Q: The target is a LuxR family transcriptional regulator from Actinomycetes, possibly just one domain of it, and the binder is a nanobody.

Target sequence: MTRVSLAALARDLLALARAADTGRIATTVHGGYDRSLRQTLMALRQGEHVHEHPGEVTVHVLHGRVRLVSGRDSWEGRPGDLLVMPERRHRMEAVQDCAFLFTTAR

Starting nanobody: QLQLVESGGGLVQAGGSLRLSCTASGSYLLIGWFRQGPGKEREFVAYIERSSGSTYYADSVKGRFTISRDNAKNTLYLQMNSLKSEDTAVYYCAAYSLGSDGSGTVWGKGTRVTVSS

How does the starting design sit on the target?

A: The structures and binding effects are all computed, and experiments would be needed to confirm them. Numbering is sequential along each chain, rather than by an antibody scheme.

The binder's Leu29, Leu30, Tyr47, Glu49 and Tyr56 lie along a target strand running from Arg24 to Val29. Its Phe34, Phe44 and Tyr96 cover a helical face bearing target Leu9, Leu16 and Ala19. In the loop between helix and strand, target Asp21 forms a salt bridge with binder Lys62 and a backbone hydrogen bond with binder Tyr57.

Q: What does the binder mutation Y56F do?

A: Predicted affinity is about the same, so the starting design remains the current lead. Phenylalanine rests against target Arg24 and Ile25 just as tyrosine does, suggesting that the hydroxyl is dispensable here. Binder Tyr47 loses its hydrogen bond to the target's Ala26 backbone at no evident cost.

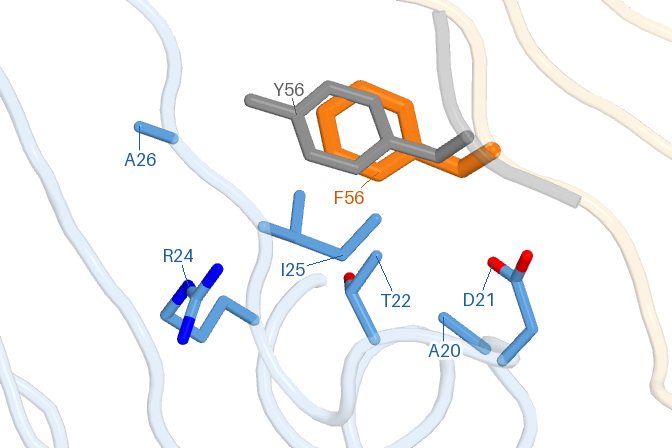
Y56F near target Arg24 and Ile25, with the old side chain gray, the new one orange and target residues blue. In every panel, a dashed line is a polar contact in that particular model; the description keeps to bonds found in a majority of the models.

Q: And Y56I?

A: This design is predicted to bind worse. Isoleucine keeps target Ile25 but trades Arg24 for Ala20, and other contacts lapse, including binder Phe34 against target Leu16. A short, branched side chain may be a poor substitute for a flat ring beside the arginine.

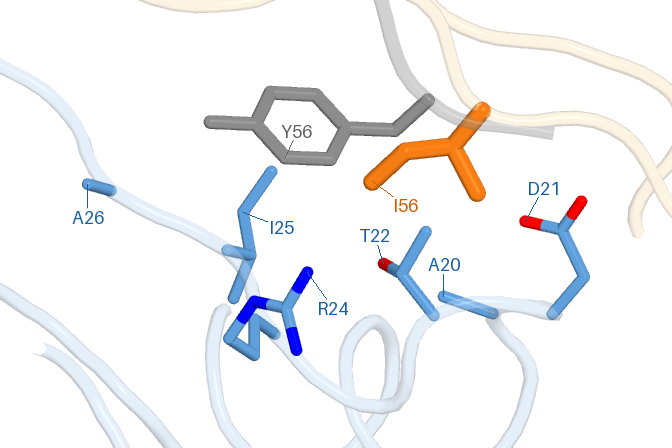
Y56I with target Ala20, Arg24 and Ile25.

Q: What happens with E49S?

A: Predicted affinity falls sharply. Binder Glu49 lies against target Thr27 and hydrogen-bonds to both that residue and the Thr28 backbone. With serine, the nanobody cannot be placed reliably, perhaps because the side chain is too short to make those bonds.

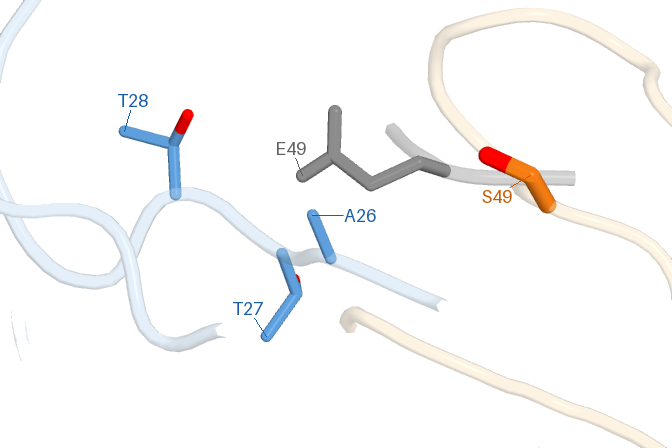
E49S beside target Ala26, Thr27 and Thr28.

Q: How does Y56W fare?

A: It is computed to be unfavorable. Tryptophan retains target Arg24 and Ile25, adding contact with Ala20 and a hydrogen bond to the Arg24 backbone. However, binder Tyr47 loses target Ile25 and Ala26, and binder Asp59 loses target Asp21. The larger ring seems to gain contacts at its neighbors' expense.

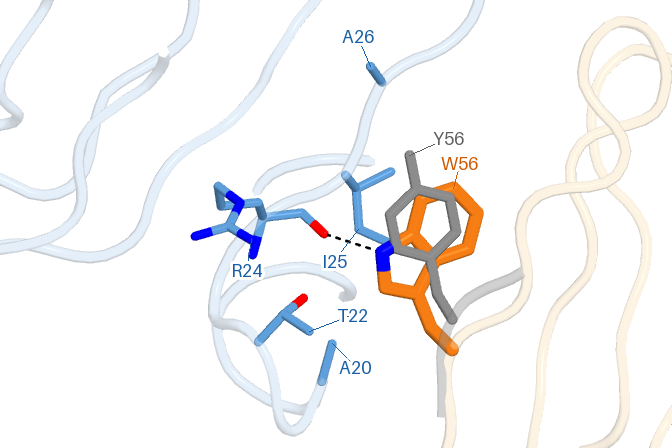
Y56W among target Ala20, Arg24, Ile25 and Ala26.

Q: What about E49I?

A: The mutation is predicted to destabilize the complex, and the binding geometry becomes uncertain. Isoleucine's side chain cannot reproduce glutamate's hydrogen bonds to target Thr27 and Thr28, and hydrophobic bulk apparently does not compensate.

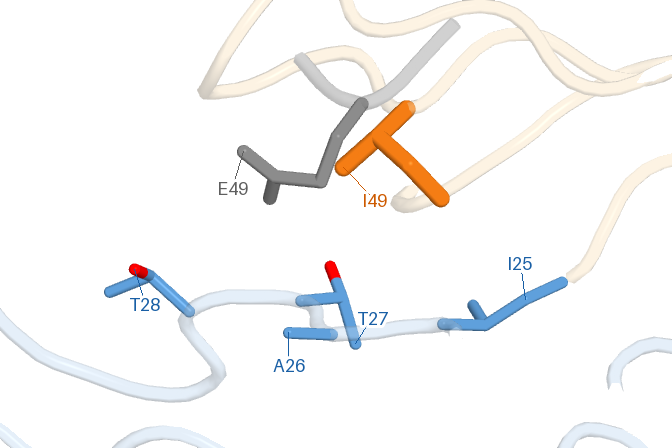
E49I next to target Thr27 and Thr28.

Q: What about S100M?

A: Predicted binding is essentially unchanged. Binder Ser100 has no steady partner, whereas methionine reaches target Met1. Binder Tyr56 gains a hydrogen bond to the target's Ala26 backbone, while binder Phe34 and Tyr47 lose contacts. These shifts may cancel, and the mutation is not kept.

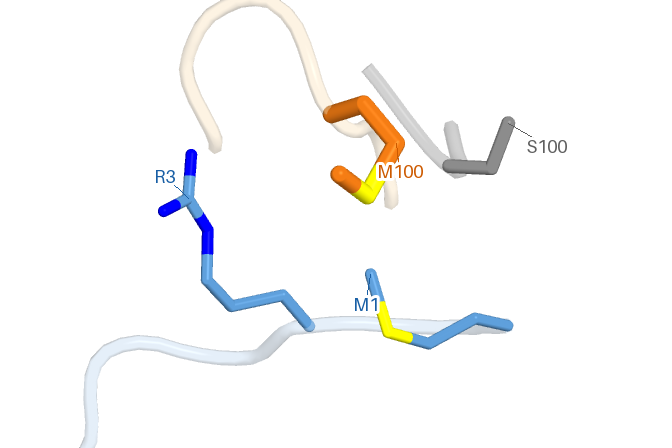
S100M with target Met1 and Arg3.

Q: What is the effect of Y56R?

A: The modelled interface deteriorates. Arginine leaves target Arg24 and Ile25 to touch and hydrogen-bond with Thr22, possibly repelled by Arg24's positive charge. Together, the substitutions at binder position 56 suggest a preference for a single aromatic ring.

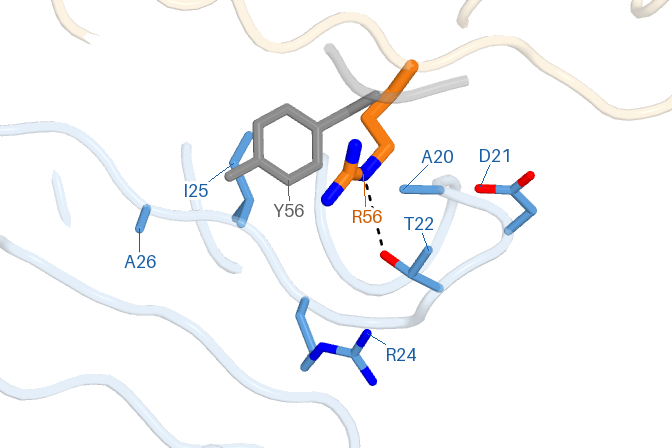
Y56R near target Thr22, Arg24 and Ile25.

Q: And Y47N?

A: This design is predicted to bind far worse. Binder Tyr47 sits against target Ile25 and bonds to the Ala26 backbone, but asparagine yields no dependable arrangement. Since Y56F loses that bond harmlessly, the missing ring is the likelier problem.

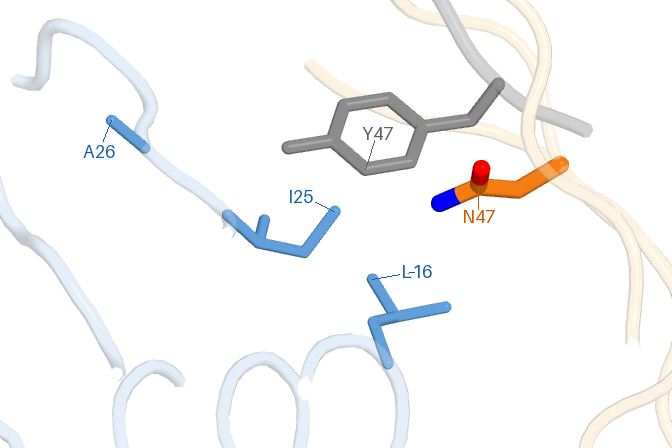
Y47N with target Leu16, Ile25 and Ala26.

Q: How does S100P turn out?

A: It is computed to be roughly neutral, so the current lead stays as it is. Where serine has no lasting contact, the binder backbone at Pro100 forms a hydrogen bond with target Arg3. As with methionine, an added contact at the target's N-terminus seems to count for little.

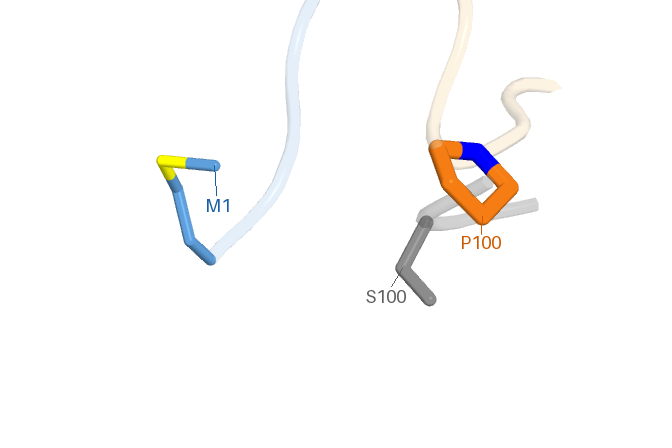
S100P near target Met1.

Q: What do L30R and S51R do together?

A: The pair is computed to be strongly unfavorable. In the current lead, binder Leu30 leans on target Thr27, and binder Ser51 only grazes target Thr28. Two long, charged side chains may be hard to accommodate there, but the resulting pose is unreliable, and neither mutation can be blamed alone.

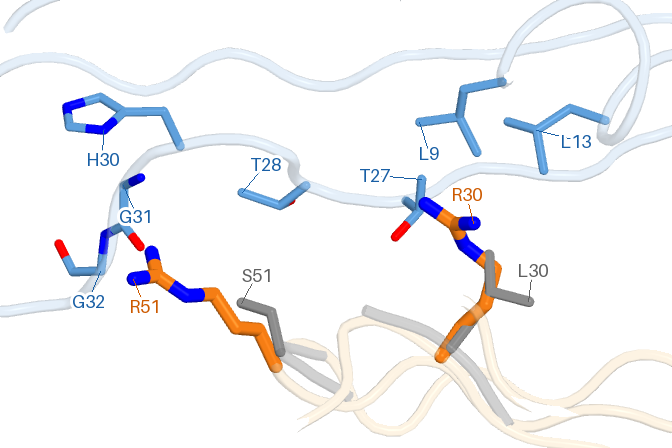
L30R and S51R laid onto the earlier design's pose, near target Leu13, Thr27 and Thr28.

Q: How does E49H compare with the current lead?

A: Predicted affinity drops steeply. No trustworthy pose emerges to show what replaces the bonds to target Thr27 and Thr28. Histidine can hydrogen-bond too, so glutamate's particular reach, shape or charge probably matters.

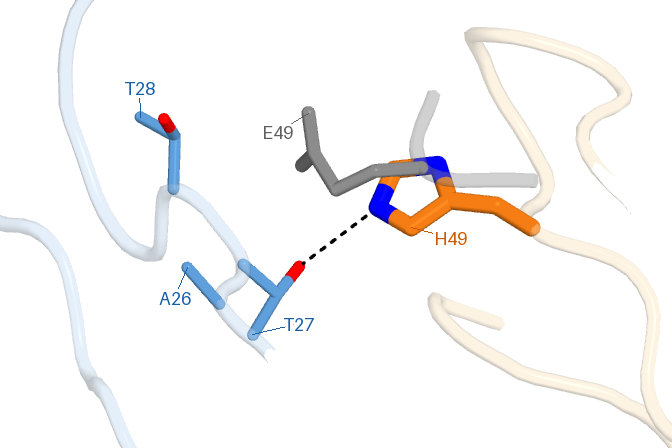
E49H alongside target Ala26, Thr27 and Thr28.

Q: What comes of Y47D?

A: It is predicted to destabilize the complex severely, leaving the nanobody's placement unresolved. Aspartate puts a small, charged group where the ring meets target Ile25, which plausibly suits that hydrophobic surface poorly.

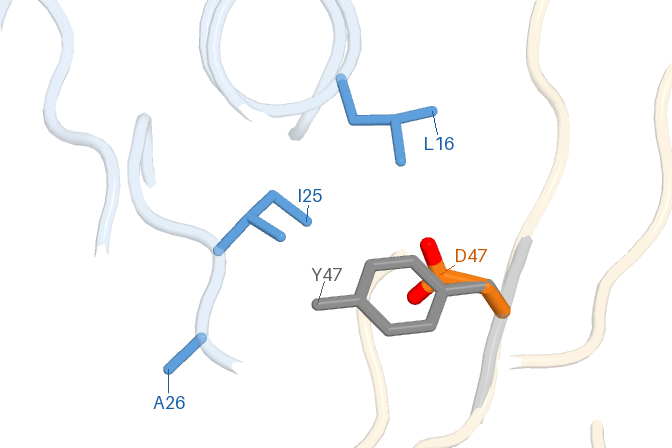
Y47D laid onto the earlier design's pose, with target Leu16, Ile25 and Ala26.

Q: What does T105D do?

A: The modelled interface improves, and this design becomes the current lead. Binder Thr105 only brushes target Asp12, and aspartate puts a like charge nearby, which would ordinarily repel. Binder Leu30 gains contact with target Leu13, but the local contacts do not explain the improvement.

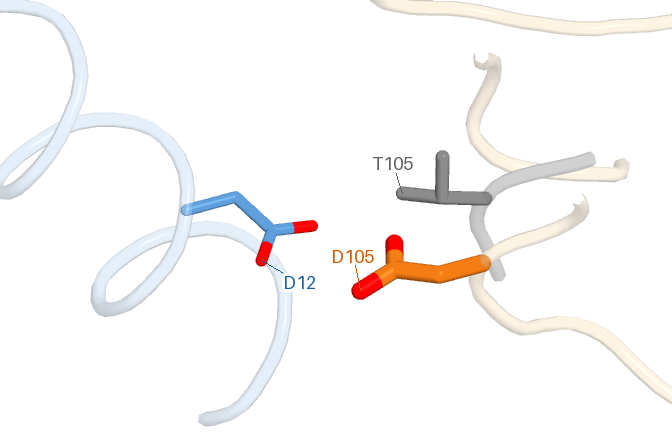
T105D beside target Asp12.

Q: With T105D in place, what about Y47K?

A: Predicted binding is much worse, with no well-defined pose. Lysine is long, but it lacks the flat surface tyrosine offers near target Leu16 and Ile25. As with asparagine and aspartate, losing the ring for a polar group is the likely cause.

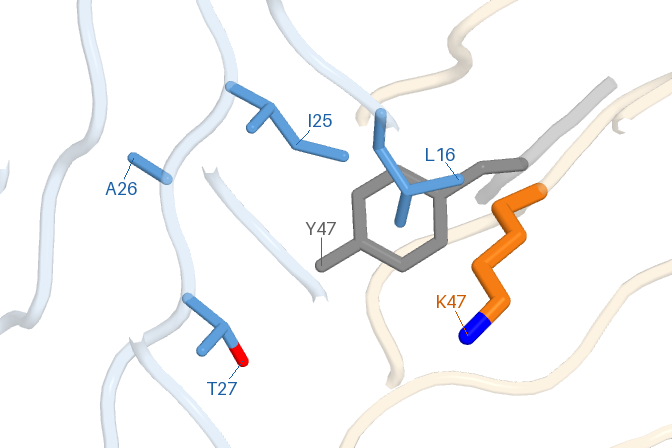
Y47K near target Leu16, Ile25 and Ala26.

Q: How do R50W and S52D fare together?

A: Predicted affinity rises, and both join T105D in the current lead. Neither original residue has a steady target contact. Binder Trp50 now hydrogen-bonds to the backbone of target Thr28, and binder Ser51 gains a bond to the same threonine, while binder Asp52 has no lasting partner. The extra bonds may explain the gain, though the mutations' separate contributions are unknown.

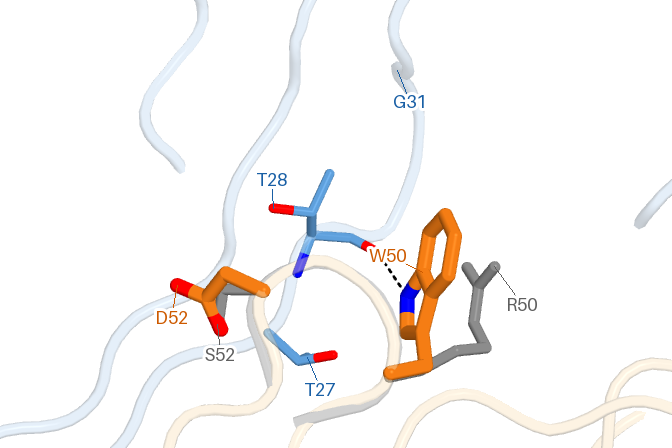
R50W and S52D with target Thr27, Thr28 and Gly31.

Q: And Y96L?

A: It is computed to be favorable and is carried forward. In the preceding lead, binder Tyr96 touches target Leu9 and bonds to the Ser5 backbone, whereas leucine rests against target Asp12. Binder Leu29 gains target Leu9 and Thr27, and binder Leu30 exchanges target Leu13 for Ile25. The smaller side chain may let these leucines settle more closely.

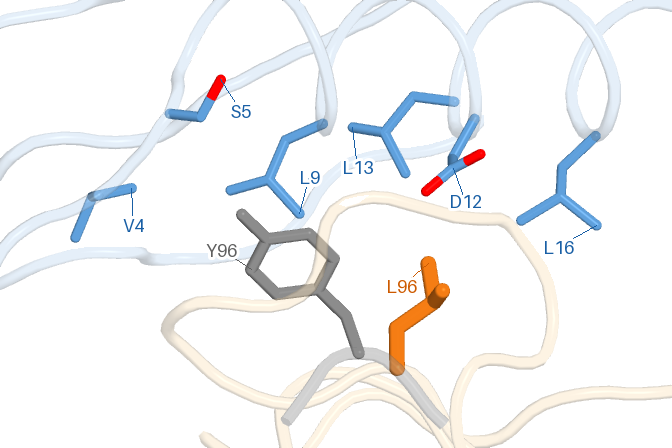
Y96L among target Ser5, Leu9, Asp12 and Leu13.

Q: What happens with G102Y?

A: This design is predicted to bind worse, so the current lead stands. Glycine scarcely meets target Asp12, while tyrosine reaches target Arg3 and Ser5. Binder Tyr47 gains hydrogen bonds to target Ala26 and Thr27, but binder Leu29 and Leu30 lose the contacts gained with Y96L. That packing may be worth more than the additions.

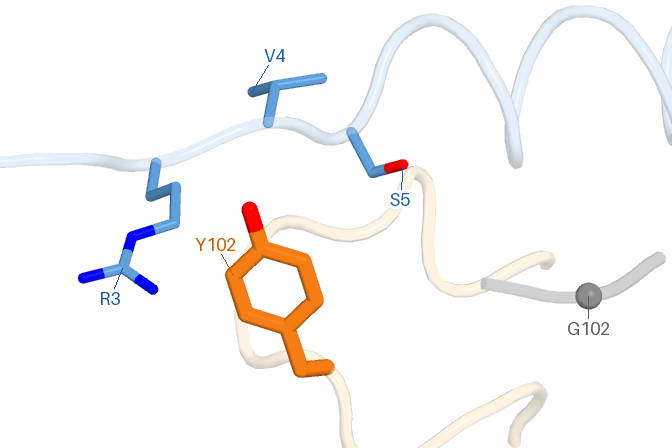
G102Y near target Arg3, Val4 and Ser5, with the old binder laid onto the new pose.

Q: Which design is best overall?

A: The one combining R50W, S52D, Y96L and T105D. It is predicted to bind far better than the start, and its interface is modelled with confidence.

Final sequence: QLQLVESGGGLVQAGGSLRLSCTASGSYLLIGWFRQGPGKEREFVAYIEWSDGSTYYADSVKGRFTISRDNAKNTLYLQMNSLKSEDTAVYYCAALSLGSDGSGDVWGKGTRVTVSS

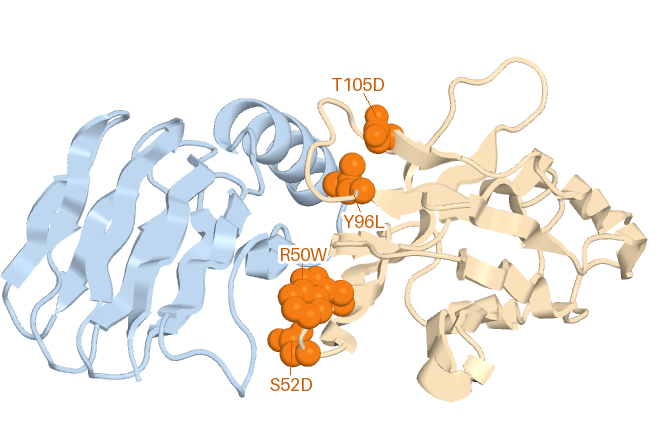
The final complex, with the target pale blue, the binder pale orange and side chains that differ from the start as orange spheres.

Q: What does this target want from a binder?

A: The predictions favor hydrogen bonds to target Thr27 and Thr28, supplied by binder Glu49 and supplemented by Trp50 and Ser51. They also favor tyrosine at binder position 47, which finishes against target Leu16, and a single aromatic ring at binder position 56, beside target Arg24 and Ile25.

Around these, binder Leu29, Leu30, Phe34, Phe44 and Leu98 provide hydrophobic packing, and binder Tyr57 and Lys62 hold target Asp21, although none is mutated alone. Leucine is preferred to tyrosine at binder position 96, and aspartate to threonine at 105, the latter for unclear reasons.

On the binder, the predictions argue against replacing Glu49, putting nonaromatic polar residues at 47, introducing arginines at 30 and 51 together, or adding bulk that gains local contacts while disturbing the packing elsewhere.